# Nanobody substitutions against Spore-associated protein A

The target is Spore-associated protein A from Streptosporangiales: MRSKRMTAAGAAAVTAASVLTLGAPPANAAGPCGAGYSRIDVYNIGDSFKVGSIELYYNSSNGKNCALTYGTDPGVAGWKQIIMYATDGSTVSVHDDGAYKYYAGPVYLEAKGKCLNLTGGIFSSRSYYRNVKKVHCG

The starting nanobody, numbered sequentially rather than by an antibody scheme: QVQLQESGGGLVQPGGSLRLSCAASGSVSSILNSGWYRQAPGKQRELVAAIFRRDRTYYADSVKGRFTISRDNAKNTVYLQMNSLKPEDTAVYYCTAYSSLDFTEYWGQGTQVTVSS

Computed backbone of the complex, before any changes:
Amino acid sequence: MRSKRMTAAGAAAVTAASVLTLGAPPANAAGPCGAGYSRIDVYNIGDSFKVGSIELYYNSSNGKNCALTYGTDPGVAGWKQIIMYATDGSTVSVHDDGAYKYYAGPVYLEAKGKCLNLTGGIFSSRSYYRNVKKVHCG
Amino acid sequence: QVQLQESGGGLVQPGGSLRLSCAASGSVSSILNSGWYRQAPGKQRELVAAIFRRDRTYYADSVKGRFTISRDNAKNTVYLQMNSLKPEDTAVYYCTAYSSLDFTEYWGQGTQVTVSS
Repeated sequence: MRSKRMTAAGAAAVTAASVLTLGAPPANAAGPCGAGYSRIDVYNIGDSFKVGSIELYYNSSNGKNCALTYGTDPGVAGWKQIIMYATDGSTVSVHDDGAYKYYAGPVYLEAKGKCLNLTGGIFSSRSYYRNVKKVHCG
Repeated sequence: QVQLQESGGGLVQPGGSLRLSCAASGSVSSILNSGWYRQAPGKQRELVAAIFRRDRTYYADSVKGRFTISRDNAKNTVYLQMNSLKPEDTAVYYCTAYSSLDFTEYWGQGTQVTVSS
């Protein structure tokens, strides 16, 4: 899962570098959110079957959260949406959406001392939403 | 809360046109996404069209080039212009609106579209 290339058209993704140089592997392959971010949660999207997921990342050096909505593997072109905001009512939301093959995002938000709300959307022959309320408070 | 009311359904001949309207009331400023589903007898509901931020749109392959979703924010109304209608478009059409405030997808009661000679 961590080695997936992010090749979706129109995504403003930080490209995970999985390139290996001859004689040495890369010191670190950056994940979808870039260097310093670690995945802290995954939330499935779907009814009876998983059709996608929200991935949540955190960087303790800069205090920022990062989120994406992934579709299936293999990818299926369709509208994908990621929305993230803090629960204190004063924080603007960050979001990305588009007709993507693989994922929406990454989107970034600093939410020190606050909880996060997340919505992941997958839109094909049906709309699928995953709503995540009041998580990772602190 | 959001309330949705569809209108504009009816009986039309193949090749004809209809325009569906979906008027929203209540907490309308919280609506992030709006859309149209349809359900034919004995079939699952399917997403027909959706409209997102900056009026970006999605269409099911079966309706691309024939249907157009649009929005009038002054009237809090979403439209589905349906052209070149086919018998296969016969269904109950539901409008939807997703609210980011309470994480709820709201649904109208539906309006019947029948395409028949």

All structures and outcomes here are computed predictions, not measurements.

## The rings of CDR3 and CDR2

Would Y98→H/F103→L leave the binder holding the target any differently from the reference, the best design so far? Yes, it is predicted to bind more weakly. In the starting binder's CDR3, Y98 hydrogen-bonds to target T119 and N131 and rests against T119 and Y129, while F103 lies across target Y85, N117, N131 and K133. The variant cannot be placed reliably, but two smaller side chains probably cover less of this strand surface.

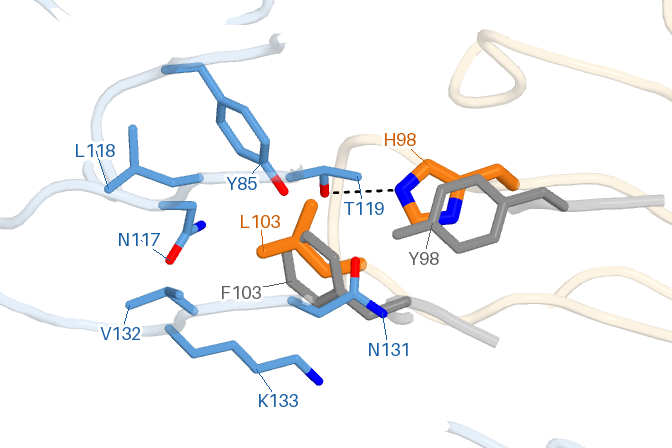
Y98→H/F103→L near target Y85, N117, T119, N131 and K133, with old side chains gray, new ones orange and target residues blue. These views use one predicted model apiece and draw its polar contacts as dashes; the discussion ignores those that don't recur across predictions.

Which direction does affinity move with R56→K/T57→H/Y98→F? Downward, by prediction, and the binding mode becomes uncertain. In CDR2, R56 lies against target W79 and holds target D97 by a salt bridge and a backbone hydrogen bond, while T57 only grazes W79. Lysine keeps the charge without arginine's flat, hydrogen-bonding tip, and F98 lacks tyrosine's hydroxyl. Either loss could matter.

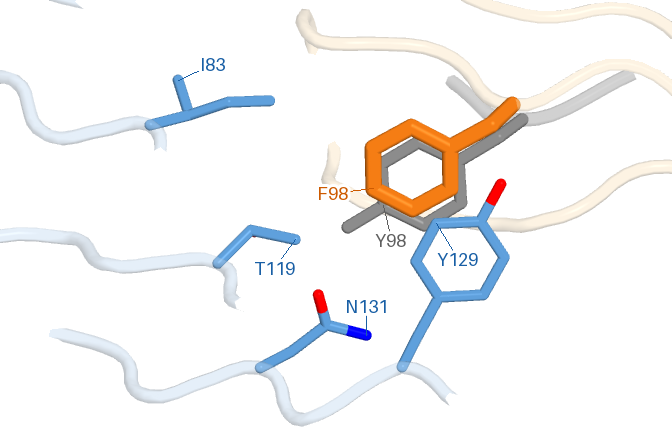
Y98→F beside target I83, T119, Y129 and N131.

Would Y58→W/S100→A be a step backward? No, it is a large predicted step forward, and this variant becomes the reference. In CDR2, W58 still leans on target W79 and trades a hydrogen bond to the backbone of target S124 for packing against that residue. In CDR3, A100 keeps the backbone hydrogen bond to target Y85. A broader ring or a less polar position 100 may help, but their shares cannot be separated.

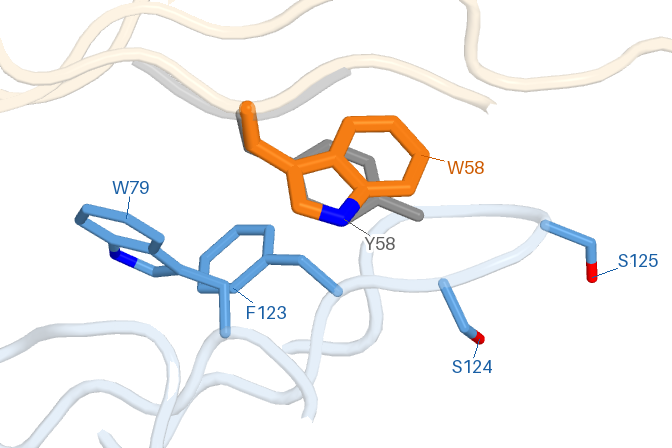
Y58→W beside target W79, F123, S124 and S125.

## CDR2 around target W79 and D97

Does the F52→I/R56→K/W58→H variant gain or lose affinity? It is predicted to lose a great deal. All three original CDR2 side chains lie against target W79, with F52 also touching target F123 and R56 bonding to target D97. No dependable arrangement emerges for the variant, so it is only an inference that the smaller replacements dismantle this cluster.

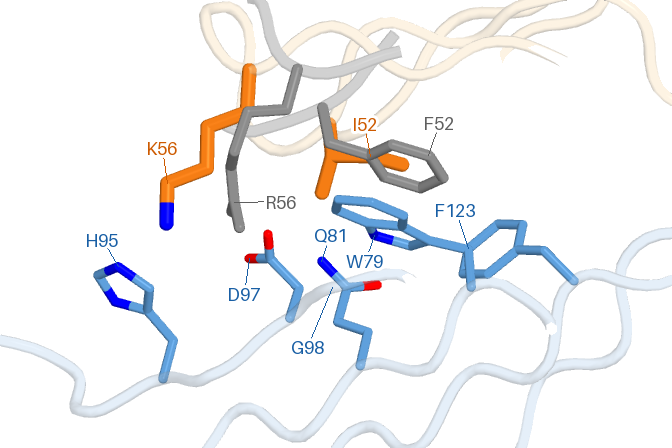
F52→I/R56→K near target W79, Q81, D97 and F123.

If I need a binder at least as good as the reference, does R56→N/T104→L clear that bar? No, it falls far short in the prediction, with no trustworthy placement on the target. T104 in CDR3 has no lasting target contact, so suspicion falls on position 56. Asparagine is short and neutral, poorly suited to lying along target W79 while pairing with target D97.

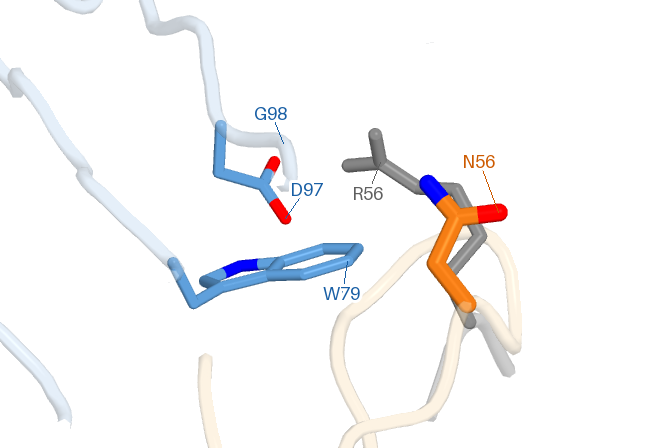
R56→N beside target W79, D97 and G98.

## The target's I83 and Y85 strand and S124 loop

After L32→T/Y98→H/A100→P, does binding go down? Yes, predicted binding drops sharply. In CDR1, L32 sits against target I83, whereas T32 only brushes I83 and Q81. H98 still touches target Y129 but loses both hydrogen bonds and the packing on target T119. P100 keeps the backbone bond to target Y85 and meets I83, and binder L101 settles against Y85, yet these additions apparently cannot cover the losses.

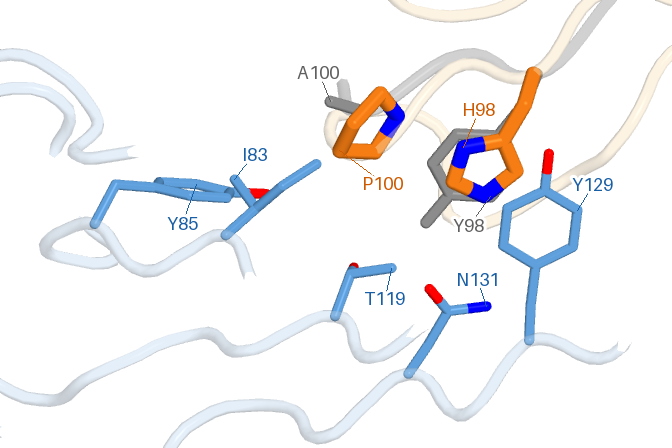
Y98→H/A100→P near target I83, Y85, T119, Y129 and N131.

Would L32→F/W58→Y/L101→F bind any differently from the reference? Yes, it is predicted to bind more strongly, and all three substitutions carry forward. F32 extends from target I83 to H95. In CDR3, F101 rests on target Y85 and T91, where leucine hardly reached Y85. Y58 regains its hydrogen bond to the target S124 backbone.

Elsewhere, binder F52 adds contacts with target Q81 and D97 and binder A100 with I83, while binder E105 loses a hydrogen bond to target S127. Wider coverage of the strands plausibly explains the gain.

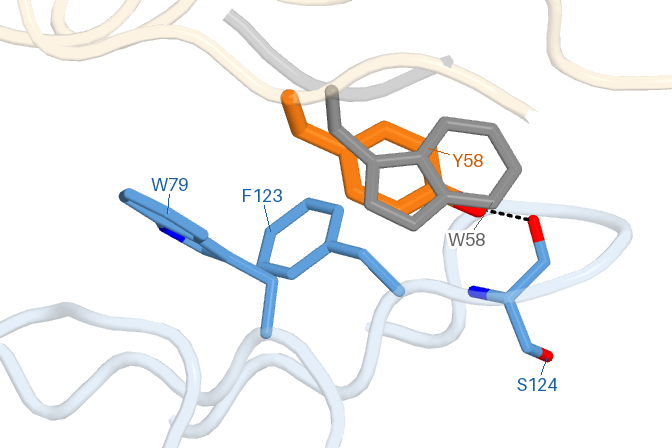
W58→Y beside target W79, F123 and S124.

Which way does affinity move with D55→G/Y58→F? Upward in the prediction, making this the new reference. F58 gives up the hydrogen bond but nestles among target W79, F123 and S124, a largely aromatic patch. Position 55 in CDR2 has no steady contact before or after, yet binder R54 now meets target H95 and forms a salt bridge with D96, while binder R56 loses its salt bridge and packing with D97. Glycine may let the loop resettle, and removing an acid may suit those target aspartates, though neither substitution is tested alone.

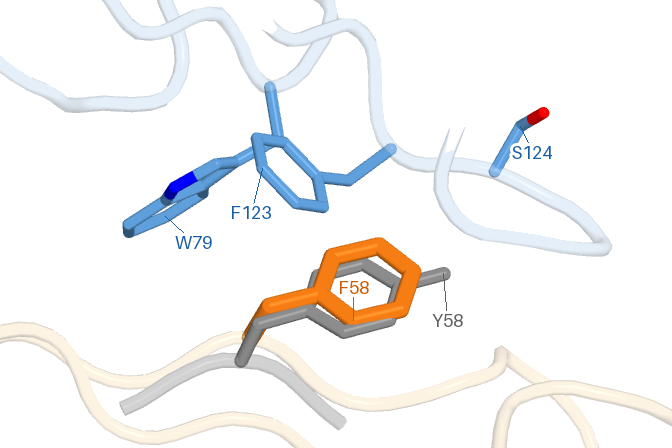
Y58→F beside target W79, F123 and S124.

## Hydrogen bonds from CDR2 and CDR1

Would R56→I/A100→S be a step backward? Yes, predicted binding worsens greatly. In the reference, R56 hydrogen-bonds to the target's Y100 and D97 backbone, and isoleucine keeps only the packing on target W79. Binder F52 also loses touch with target Q81. The binder's S100 makes the same contacts as alanine, which points toward position 56, although the earlier gain that included S100→A leaves serine under suspicion too.

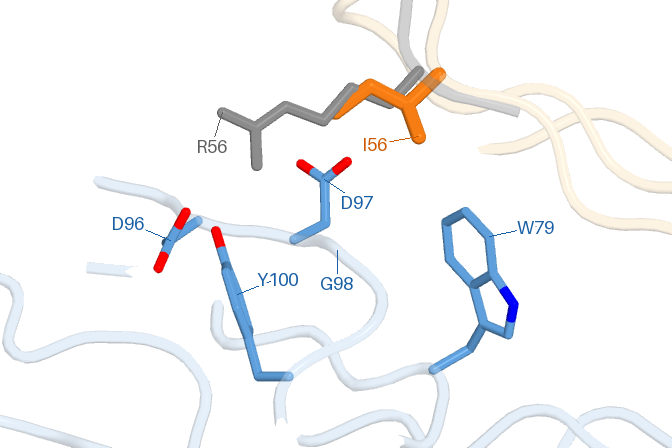
R56→I beside target W79, D96, D97 and Y100.

Is affinity gained or lost with N33→K/R56→P? Much of it is lost, the prediction says. In CDR1, N33 hydrogen-bonds to target Q81 and Y129. The longer lysine keeps Y129 and reaches target S127 and F123, but abandons Q81. P56 touches target W79 without arginine's hydrogen bonds and may constrain the loop, while the binder's framework Y37 loses its packing on target R126.

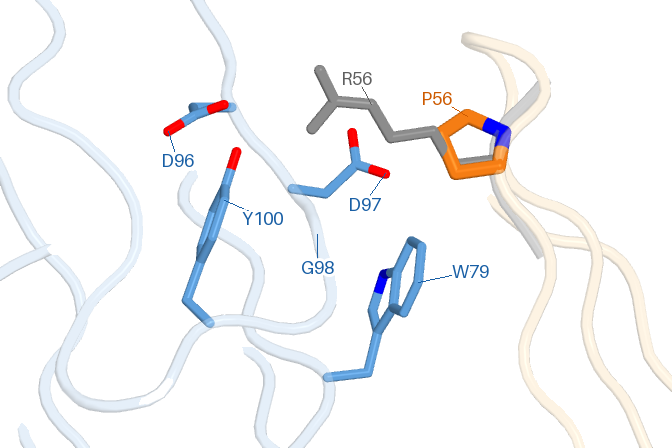
R56→P beside target W79, D96, D97 and Y100.

## Side chains facing target H95 and its neighbours

Is F32→N/F101→L/E105→T at least as good as the reference? Yes, it roughly matches it in predicted binding, so the reference stays. N32 keeps target I83 but loses H95, and L101 keeps target Y85 but loses T91. Position 105 in CDR3 only skims the target either way. The extra reach of the two phenylalanines therefore seems dispensable here, unless the threonine compensates in a way the contacts do not show.

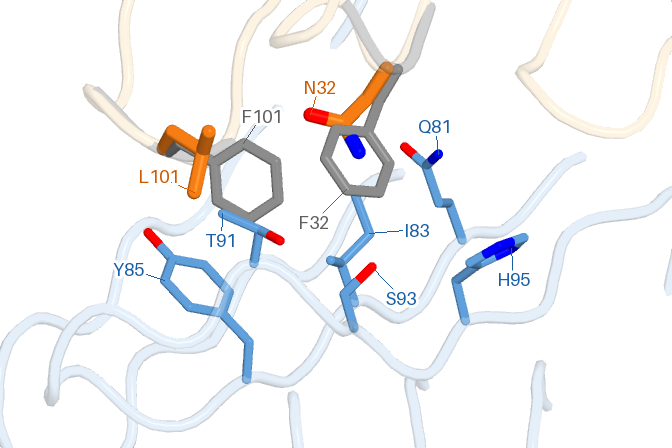
F32→N/F101→L near target I83, Y85, T91 and H95.

Does binding go down after F52→D/R54→V/A100→F? Yes, it is predicted to fall steeply, and the complex is too uncertain to read new contacts. F52 spans target W79, Q81, D97 and F123, so aspartate would replace a well-packed ring with a negative charge near D97. Valine cannot form R54's salt bridge to target D96, and a ring at binder position 100 may crowd target I83 and Y85.

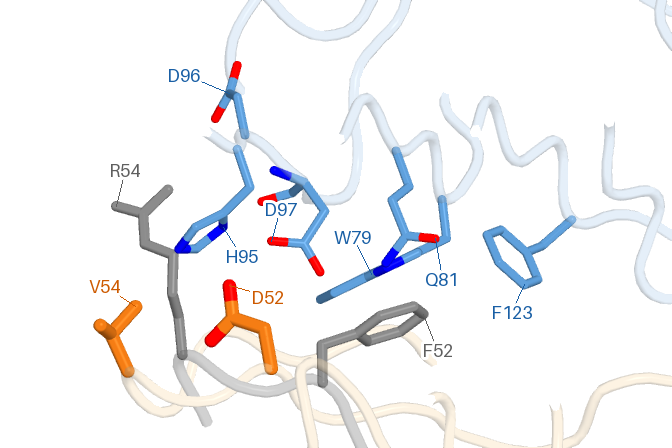
F52→D/R54→V near target W79, H95, D96, D97 and F123.

Would F32→Y/F58→I change how the binder holds the target? Yes, its predicted hold is much weaker. Y32 keeps target I83 and H95 and even adds a hydrogen bond to S93. I58 retains target W79 and F123 but loses S124, and other binder contacts lapse: L47 with F123, F52 with Q81, and R56 with the D97 backbone. A flat ring at 58 may support its neighbours better than branched isoleucine does.

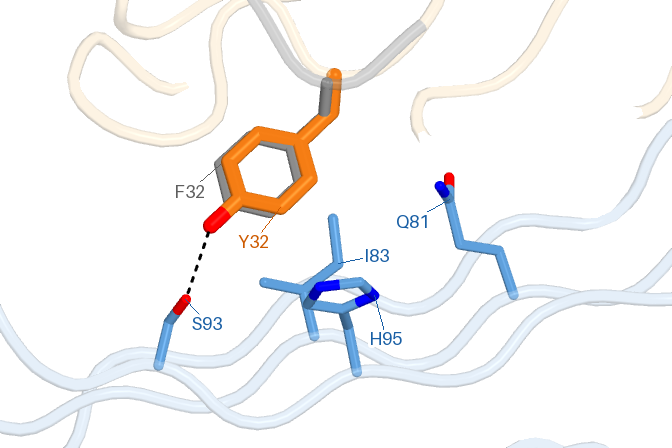
F32→Y beside target Q81, I83, S93 and H95.

Where does affinity go with F52→E/F101→Y? Far downward, as modelled. E52 still touches target W79 and D97, but loses Q81 and F123 and brings like charges together at D97. Binder A50 gains a contact with W79, while binder R56 slips off it and binder L47 and F58 lose F123. Y101 keeps target Y85 and loses T91, a loss tolerated earlier, so glutamate is the likelier cause.

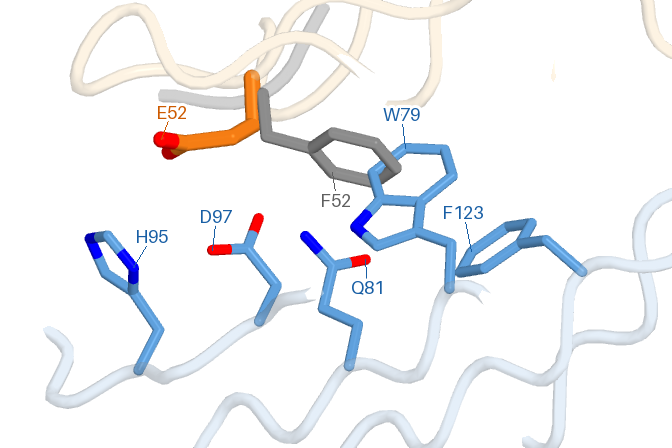
F52→E beside target W79, Q81, D97 and F123.

Would F52→M/R54→N set the binder back? Yes, predicted binding worsens. Methionine preserves packing with target W79, D97 and F123, though not Q81. N54 hydrogen-bonds to target D97 in place of arginine's contact with H95 and salt bridge to D96, and binder F32 also loses H95. The decline is milder than in the variants with an acid at 52, consistent with a preference for nonpolar bulk there.

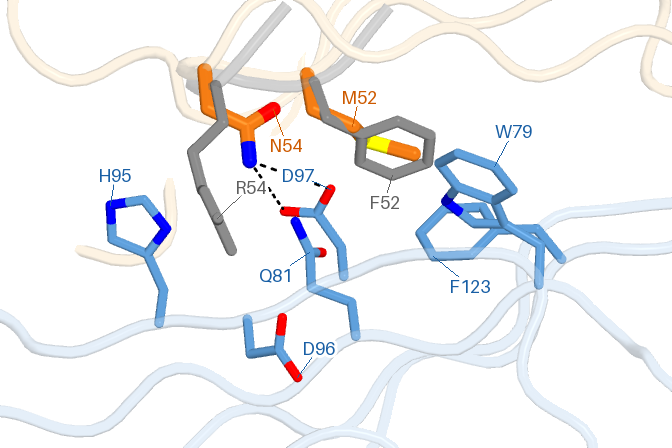
F52→M/R54→N near target W79, Q81, H95, D96 and D97.

## CDR1 with positions 58, 100 and 103

Does F32→L/F58→W gain or lose affinity? It loses heavily in the prediction, and no reliable complex is found. The reference's F32 covers target I83 and H95, and its F58 meets target W79, F123 and S124. Leucine and tryptophan occupied these positions together in an earlier reference, so those contacts do not explain the drop. Their fit may depend on the rest of the binder, which now includes G55 and F101.

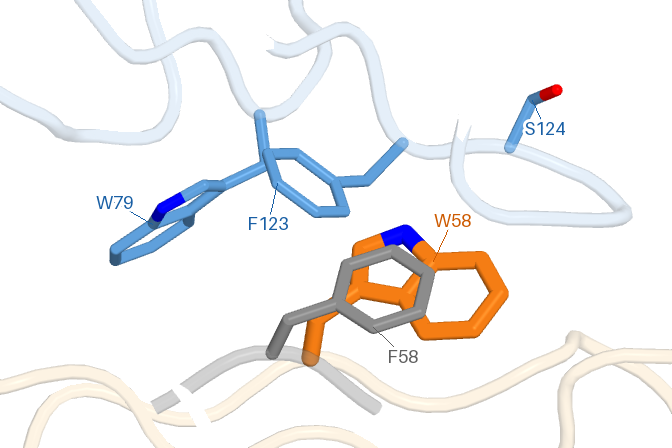
F58→W beside target W79, F123 and S124.

Does N33→R/F58→G/A100→P come up to the reference's standard? No, it is predicted to fall far short, and its position on the target is uncertain. Arginine may be too long for N33's place between target Q81 and Y129, and glycine removes the ring lying against target W79 and F123. Proline kept the backbone bond to target Y85 in an earlier variant, so its part is especially unclear.

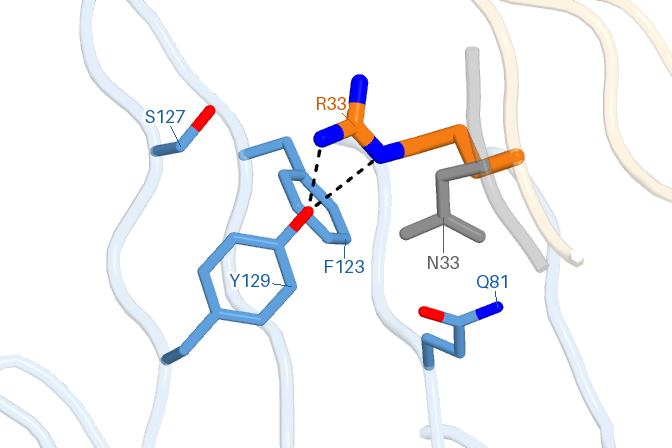
N33→R beside target Q81, F123, S127 and Y129.

After F32→I/F103→A, does binding go down? Yes, by a large predicted margin. I32 keeps target I83 and loses H95, much as N32 did without evident harm. F103 spreads over target N117, N131 and K133, whereas alanine reaches only N131. Losing that ring is the more probable cause, since a broad, flat side chain can lie across even polar strand residues.

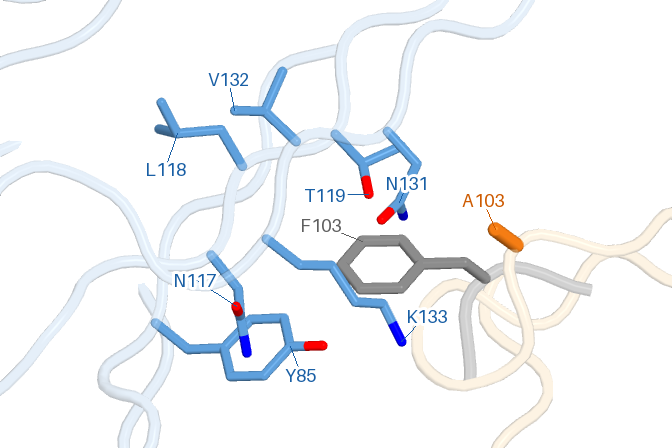
F103→A near target Y85, N117, N131 and K133.

## What this target wants

The best design overall carries L32→F/D55→G/Y58→F/S100→A/L101→F relative to the start. It is predicted to bind far better, with a confidently modelled interface: QVQLQESGGGLVQPGGSLRLSCAASGSVSSIFNSGWYRQAPGKQRELVAAIFRRGRTFYADSVKGRFTISRDNAKNTVYLQMNSLKPEDTAVYYCTAYSAFDFTEYWGQGTQVTVSS

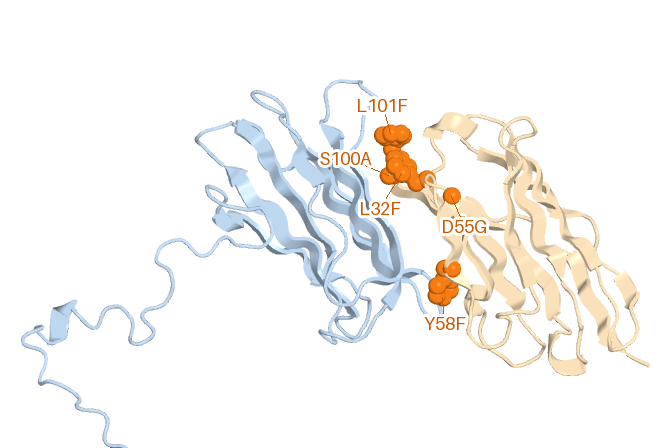
The final complex, with the target pale blue, the binder pale orange and side chains that differ from the start as orange spheres.

The predictions favor a CDR2 cluster around target W79 and F123, with phenylalanine at binder positions 52 and 58. Other rings at 58 appear to depend on context. They also favor arginines beside the target's acidic strand, with binder R54 pairing with D96 and binder R56 lying on W79 while hydrogen-bonding to the target's D97 backbone and Y100.

In CDR3, they favor Y98 for its hydrogen bonds to target T119 and N131, a small alanine at 100 whose backbone bonds to target Y85, and F103 across target N117, N131 and K133. In CDR1, the compact N33 links target Q81 and Y129. Framework Y37 and L47 hold target S125 to S127, though neither was varied. Binder positions 32 and 101 look more tolerant, provided they still cover target I83 and Y85.

The predictions disfavor acids at binder position 52, long basic side chains at 33, non-aromatic residues at 58 and 103, and replacing R56 or Y98. Because every variant combines substitutions, each of these preferences is an inference from patterns across variants.